The starting design was a 66-residue helical minibinder, and the calculation could not place it on its target with any confidence. That target was a MIP18 family-like domain-containing protein from Actinomycetes. All structures and binding changes described here were computed by a model that assesses predicted interfaces, and none was measured.

Target sequence: MNRGWSLPVDLAPDVERHLDQIVDPCSTASVLSMSILAMGLIRDVTSSDDGVLTVHLRLTSPSCMMVGYIAREATQRLRTLPGVTDVVVAPDEGLDWDPSMMDAAVAEERNKRLRLLDLSNVIA

Starting binder: SDLPYFMEVLFHGPPTPEIAELLMDMADGFSLDDIRMTVSFMDENQEYMMDNQRRIYDYLKAKLAQ

The two are predicted to dock like this:
Amino acid sequence: MNRGWSLPVDLAPDVERHLDQIVDPCSTASVLSMSILAMGLIRDVTSSDDGVLTVHLRLTSPSCMMVGYIAREATQRLRTLPGVTDVVVAPDEGLDWDPSMMDAAVAEERNKRLRLLDLSNVIA
Amino acid sequence: SDLPYFMEVLFHGPPTPEIAELLMDMADGFSLDDIRMTVSFMDENQEYMMDNQRRIYDYLKAKLAQ
Repeated sequence: MNRGWSLPVDLAPDVERHLDQIVDPCSTASVLSMSILAMGLIRDVTSSDDGVLTVHLRLTSPSCMMVGYIAREATQRLRTLPGVTDVVVAPDEGLDWDPSMMDAAVAEERNKRLRLLDLSNVIA
Repeated sequence: SDLPYFMEVLFHGPPTPEIAELLMDMADGFSLDDIRMTVSFMDENQEYMMDNQRRIYDYLKAKLAQ
């Protein structure tokens, strides 16, 4: 997926790599790793002239309880990058996400799991 | 294992009251280790829980106490 983030060229790959290391909790119980990036939970990352990174989230629902987890993990990891003075995590209202925003392989595996449980109508 | 599906619906949902009942029934089949792992994630995110997520959390903690 083309991220399209407005970041300096030499910073963007490191930001992407660190965010991709933050694993969605539901994959800790399986062999298929699903990062918050692969789930489509990152709308954008922007930087200020002062080195503040803002991670803009795209939440799966208005009451997604992942915000605190993502904020801690992203802040801890991204603060280690050169030139980064602070990290701000900005959740959205949870109204924009849909399954088509996931990486295709992750979306296919998720759909198989949900069909087995007859719960696909609840999430998507 | 049903645990990944359970955690996805629980964390990303949130579950409706009807779905919360199904999740609690599903959890009756989980090992105590799987229940402990789920509770551990929820412990770290308590301030973000909605009503049905808290119902499930309380249910899982009660299972660990038995």

Each variant was built on the running best and compared with it, beginning with the starting design. The first, M49→F, was a poorer predicted binder. It replaced a flexible methionine in the loop after the binder's helix 3 with a rigid aromatic ring. Neither version had a reliable placement, so there were no contacts to explain the drop.

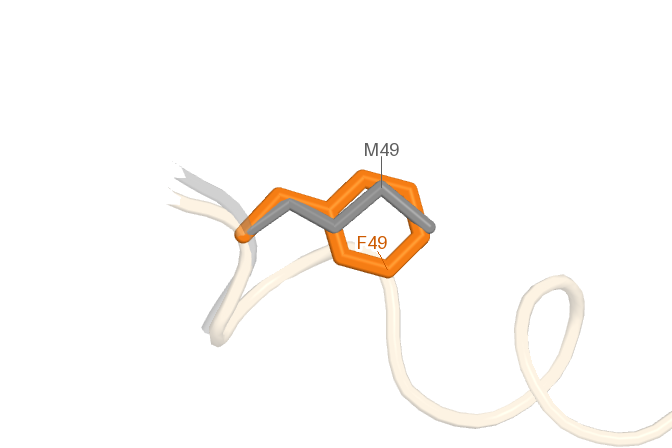
M49→F, with the old binder laid onto the new pose and no target residue near enough to draw; close-ups show the old side chain in gray, the new one in orange and target residues in blue. Each close-up shows one of several predicted models, with close polar atoms joined by dashes; only those that persist from model to model count as bonds in the text.

P14→Q left predicted binding about the same. The glutamine, in the loop following helix 1, rested against the target's P62. That contact came with no net advantage, and the starting design remained the running best.

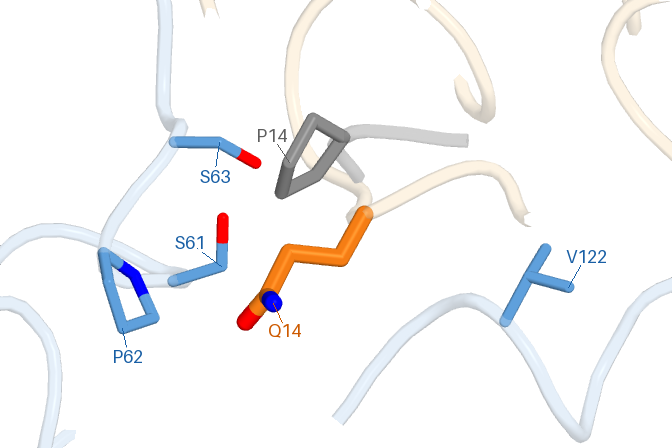
P14→Q, with the target's S61, P62, S63 and V122.

F6→V was disfavored by the calculation. A large aromatic residue in helix 1 became a small, branched one that is less suited to helices. That may have weakened the binder's own fold, but with both poses uncertain, the contacts offered no explanation.

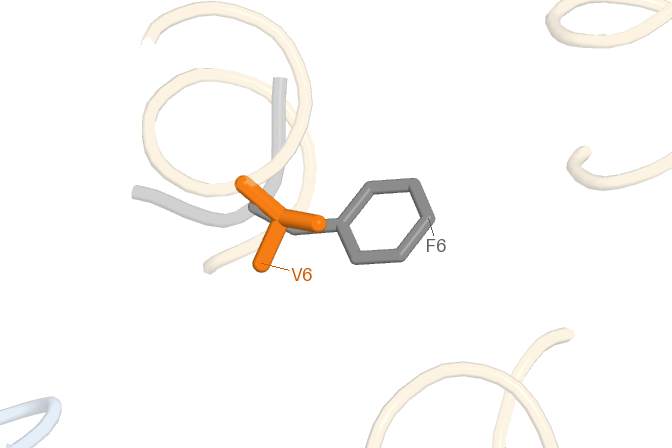
F6→V, with no target residue close enough to be shown.

With E8→I, predicted binding was weaker. The change removed a negative charge from helix 1 and put a hydrophobic side chain in its place. Again, neither design settled convincingly on the target, so the loss could not be traced to a particular interaction.

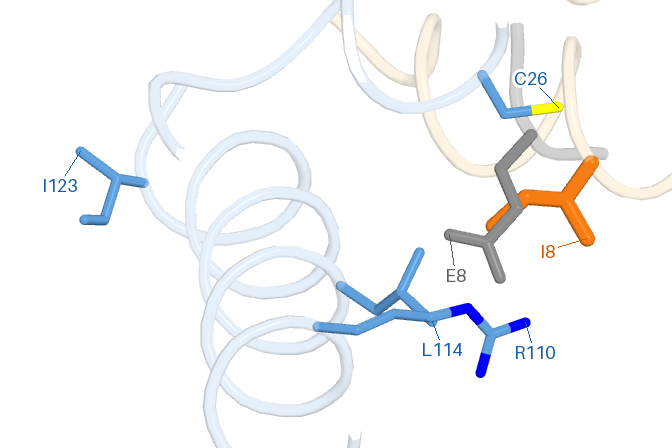
E8→I, with the target's C26, R110, L114 and I123.

E44→P gave stronger predicted binding and became the running best. The binder now had a credible pose, with the proline in helix 3 lying against G68, Y69 and R72 of a target helix. Glycine leaves a helix surface open to close approach, and a compact proline ring plausibly fitted there, beside the tyrosine, better than a long, charged glutamate.

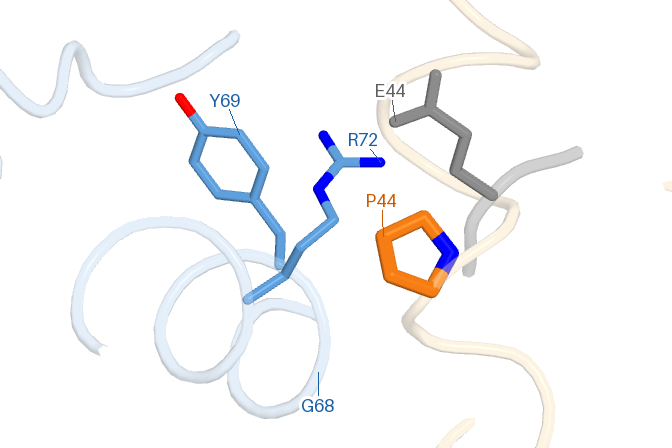
E44→P, with the target's G68, Y69 and R72.

On that background, M49→E made a much poorer predicted binder. The methionine had been touching the target's M65, and with glutamate the pose became uncertain. A charge is costly to bury against a nonpolar side chain. Since phenylalanine had also fared poorly on the starting design, the position seemed to prefer a side chain that was flexible as well as hydrophobic.

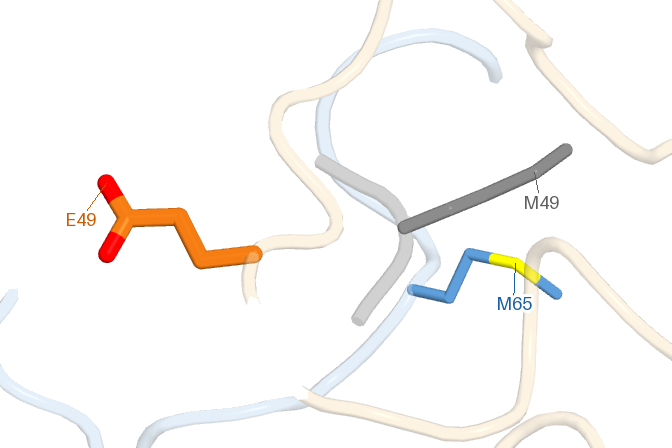
M49→E laid onto the earlier design's pose, with the target's M65.

The calculation strongly disfavored M7→P. The binder's M7 had reached from helix 1 to the target's P25 and C26, and the variant had no dependable placement. Proline lacks both methionine's reach and the backbone NH needed for helical hydrogen bonding, so it probably gave up a hydrophobic contact while also distorting the helix.

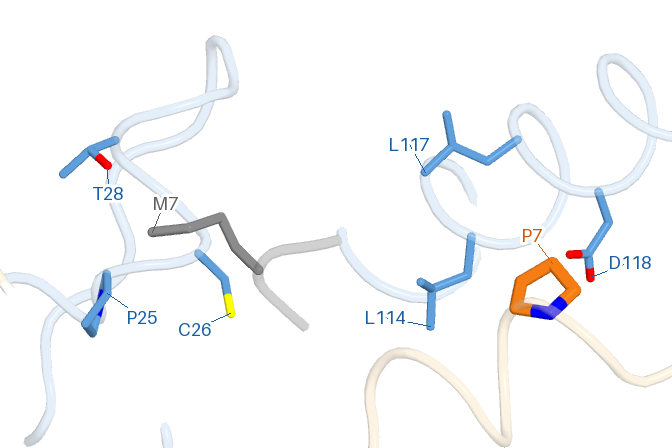
M7→P laid onto the earlier design's pose, with the target's P25, C26, T28, L114, L117 and D118.

Predicted binding was far weaker with Y48→R. The tyrosine in helix 3 had covered the target's V67 and G68, a nonpolar patch well suited to a flat ring. Arginine offered a flexible, positively charged side chain instead, which was probably a poor match, and the model could no longer position the binder reliably.

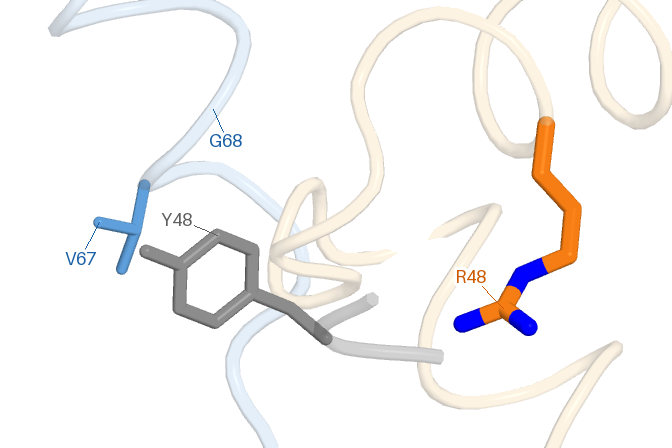
Y48→R laid onto the earlier design's pose, with the target's V67 and G68.

F41→M also produced a much poorer predicted binder. From helix 3, the phenylalanine had contacted the target's P25, T28 and Y69, whereas the methionine variant lost its well-defined pose. Both side chains are hydrophobic, which suggested that the ring's shape and rigidity mattered between the target's proline and tyrosine.

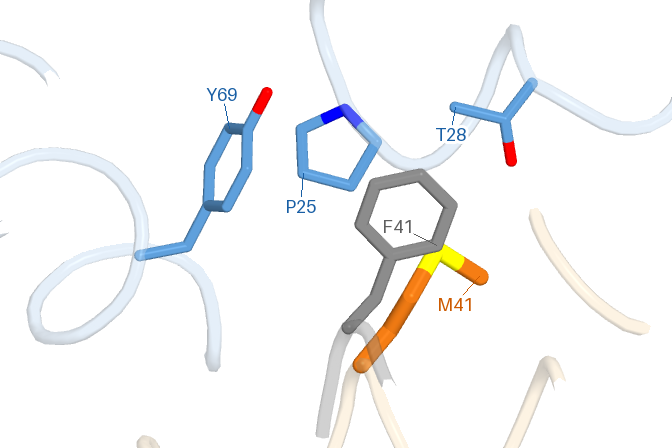
F41→M, with the target's P25, T28 and Y69.

P44→V weakened predicted binding. The proline's fit against the target's G68, Y69 and R72 gave way to an uncertain placement. Valine is small and nonpolar too, so merely being rid of the original glutamate did not seem to be enough. Proline's ring shape or its restraint on the backbone probably contributed, and it was retained.

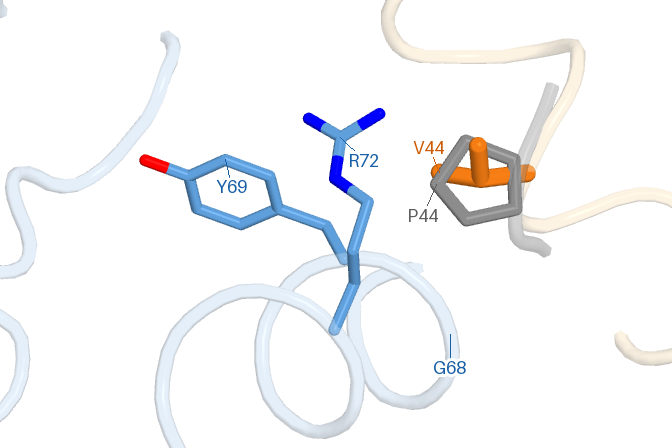
P44→V, with the target's G68, Y69 and R72.

P14→M was strongly favored by the calculation and became the running best, carrying P44 with it. Proline had touched only the target's S63, while methionine lay against both P62 and S63. Nearby, the binder's H12 gained contact with the target's D24, and the backbone of G13 formed a hydrogen bond to the target's S63.

A longer side chain and a freer backbone may together have let this binder loop settle against the target's loop. Glutamine would have freed the backbone too, yet had made no difference, which hinted that methionine's nonpolar character mattered. However, glutamine had been tried before P44 was present, so the two were not directly comparable.

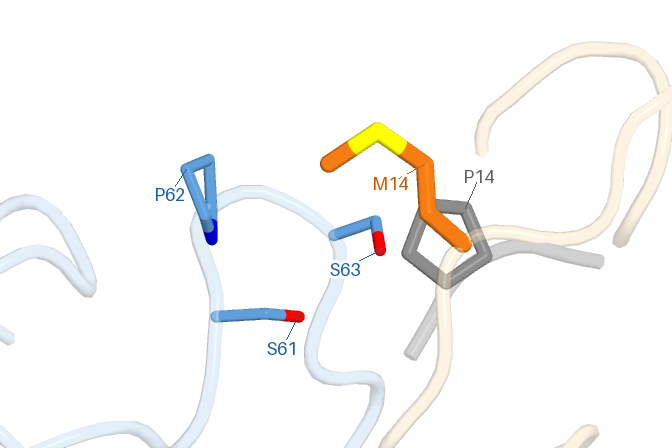
P14→M, with the target's S61, P62 and S63.

F41→Y made predicted binding much weaker. The ring still met the target's P25, T28 and Y69, but the interface shifted elsewhere. The binder's F11 lost its backbone hydrogen bond with the target's M65, H12 lost contact with the target's D24, and G13 lost its bond to the target's S63. New contacts from the binder's P4, E8 and M14 to the target's L117, L114 and S61, respectively, did not compensate. Together with the methionine result, this suggested a site fitted closely to phenylalanine, where even an added hydroxyl could push the binder out of position.

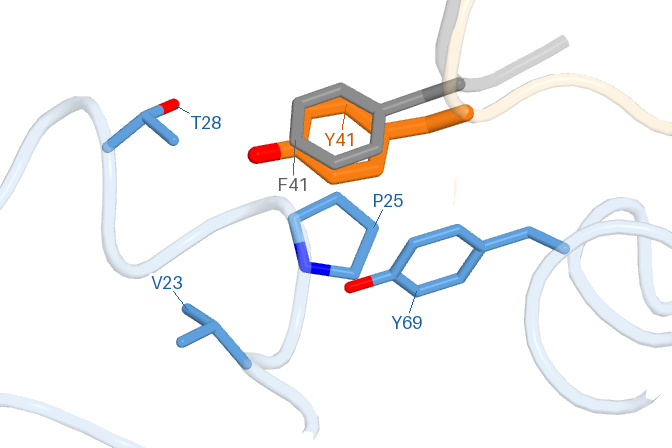
F41→Y, with the target's V23, P25, T28 and Y69.

The same substitution in helix 1, F11→Y, was heavily disfavored. Tyrosine kept the contacts with the target's P25, M65 and M66, but the backbone-to-backbone hydrogen bond with M65 disappeared. The binder's H12 and N45 both came away from the target's M66, although E8 picked up a contact with the target's L114. The hydroxyl was probably hard to accommodate among those nonpolar side chains, and making room for it may have disturbed the neighboring interactions.

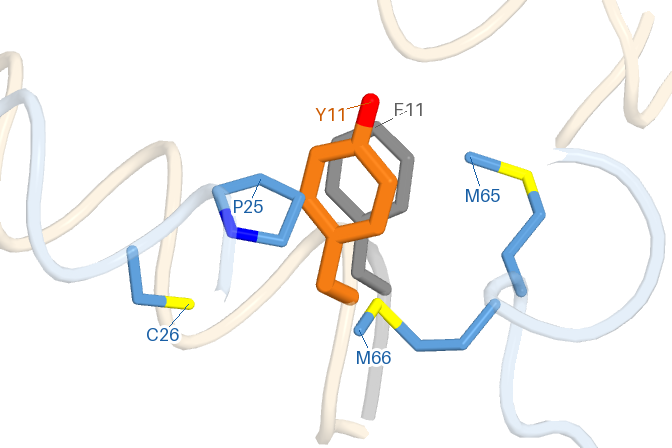
F11→Y, with the target's P25, C26, M65 and M66.

M42→W was a far poorer predicted binder. This methionine in helix 3 was another of the binder's contacts with the target's M65, and with tryptophan no trustworthy pose emerged. Methionine can bend around a neighbor, whereas the bulky, rigid indole probably did not fit the available space.

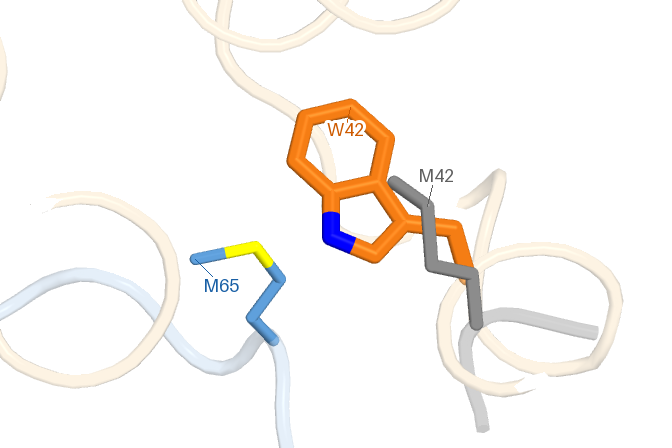
M42→W, with the target's M65.

G13→L gave weaker predicted binding. The leucine reached V122 and I123 near the target's C terminus, and the binder's E8 gained contact with the target's R110. However, position 13 lost its backbone hydrogen bond to the target's S63, and the binder's H12 lost one to the target's T60. The added hydrophobic contact apparently did not make up for disrupting the hydrogen bonds along this stretch.

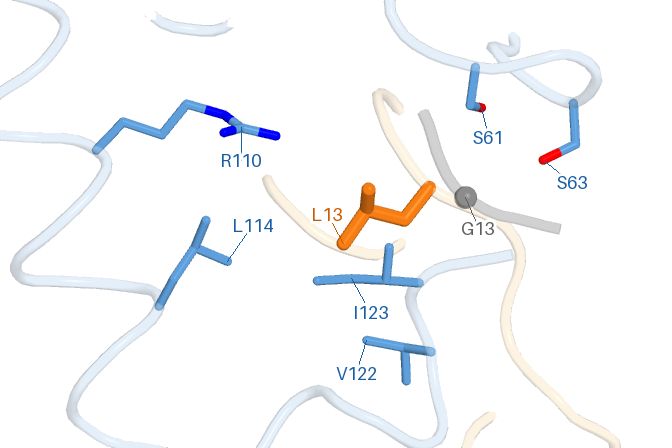
G13→L, with the target's S61, S63, R110, L114, V122 and I123.

G13→Q was strongly disfavored, and the binder's placement became uncertain. Both replacements were consistent with the loop needing glycine's small size or unusual backbone freedom to hydrogen-bond to the target's S63. Leucine may have suffered less because it found a nonpolar contact in return.

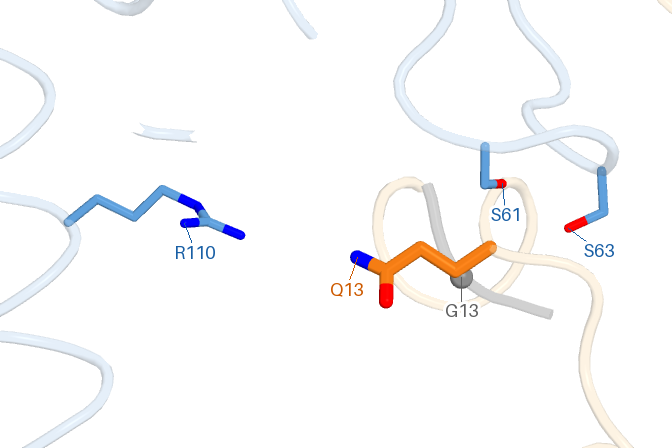
G13→Q laid onto the earlier design's pose, with the target's S61, S63 and R110.

With L10→S, predicted binding became much weaker. The leucine in helix 1 had rested on the target's M65, and the serine variant could not be placed with confidence. Short, polar serine presumably left part of that methionine uncovered, and it may also have made the helix less stable.

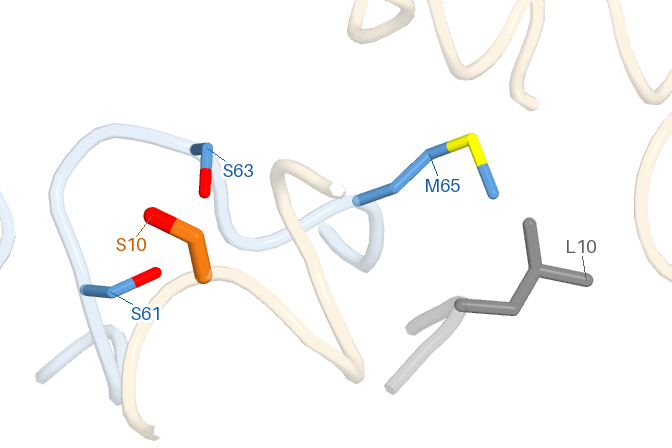
L10→S laid onto the earlier design's pose, with the target's S61, S63 and M65.

M50→N was a better predicted binder and took over as the running best. The methionine, in the loop after helix 3, had pressed against the target's S63, which the shorter asparagine only grazed. The gains appeared elsewhere. The binder's E8 formed a salt bridge with the target's R113, M14 added contact with the target's S61, and the backbone hydrogen bond of G13 moved from the target's S63 to S61. Removing bulk beside a small, polar serine may have allowed the binder to seat more favorably.

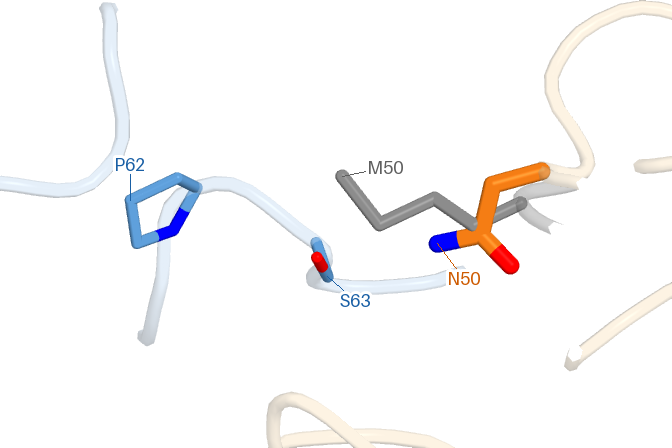
M50→N, with the target's P62 and S63.

The best design overall was therefore E44→P + P14→M + M50→N. It was a far better predicted binder than the starting design, and its interface was modelled with confidence.

Final binder: SDLPYFMEVLFHGMPTPEIAELLMDMADGFSLDDIRMTVSFMDPNQEYMNDNQRRIYDYLKAKLAQ

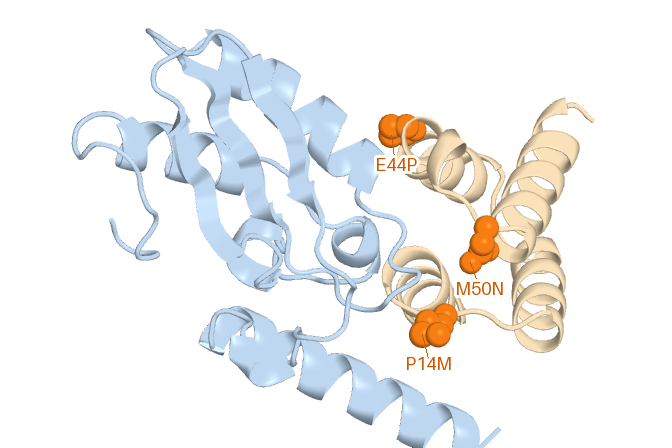
The whole final complex, with the target in pale blue, the binder in pale orange and the side chains that differ from the start as orange spheres.

Taken together, the predictions favored a binder that surrounded the target's M65 with fitted hydrophobic side chains, supplied by L10, F11, M42 and M49. Next to that cluster, the target's P25 was covered by the binder's M7, F11 and F41, with unmodified phenylalanine preferred at both 11 and 41. Along the target helix bearing V67, G68, Y69 and R72, the calculation favored proline at binder position 44 and tyrosine at 48. Against the target's loop from S61 to S63, it favored glycine at 13, methionine at 14 and the smaller, polar asparagine at 50.

Polar contacts completed the modelled interface. The binder's E8 formed salt bridges with the target's R110 and R113, consistent with the earlier cost of replacing it with isoleucine. The binder's H12 hydrogen-bonded to the target's D24, T60 and S61, while N45 bonded to the target's backbone at M65, V67, G68 and Y69, and Q53 to the backbone at S63. Those three binder residues were never varied, so their importance rested on the structure alone.

The changes to avoid, according to the predictions, were charged or small polar residues on the nonpolar patches, large rigid rings in place of the methionines around the target's M65, and hydroxyls on the two interface phenylalanines. Proline at position 7 in helix 1 and long side chains at 13 were also disfavored. Extra contacts were a poor trade in these variants when they came at the expense of backbone hydrogen bonds to the target's loop from T60 to M66.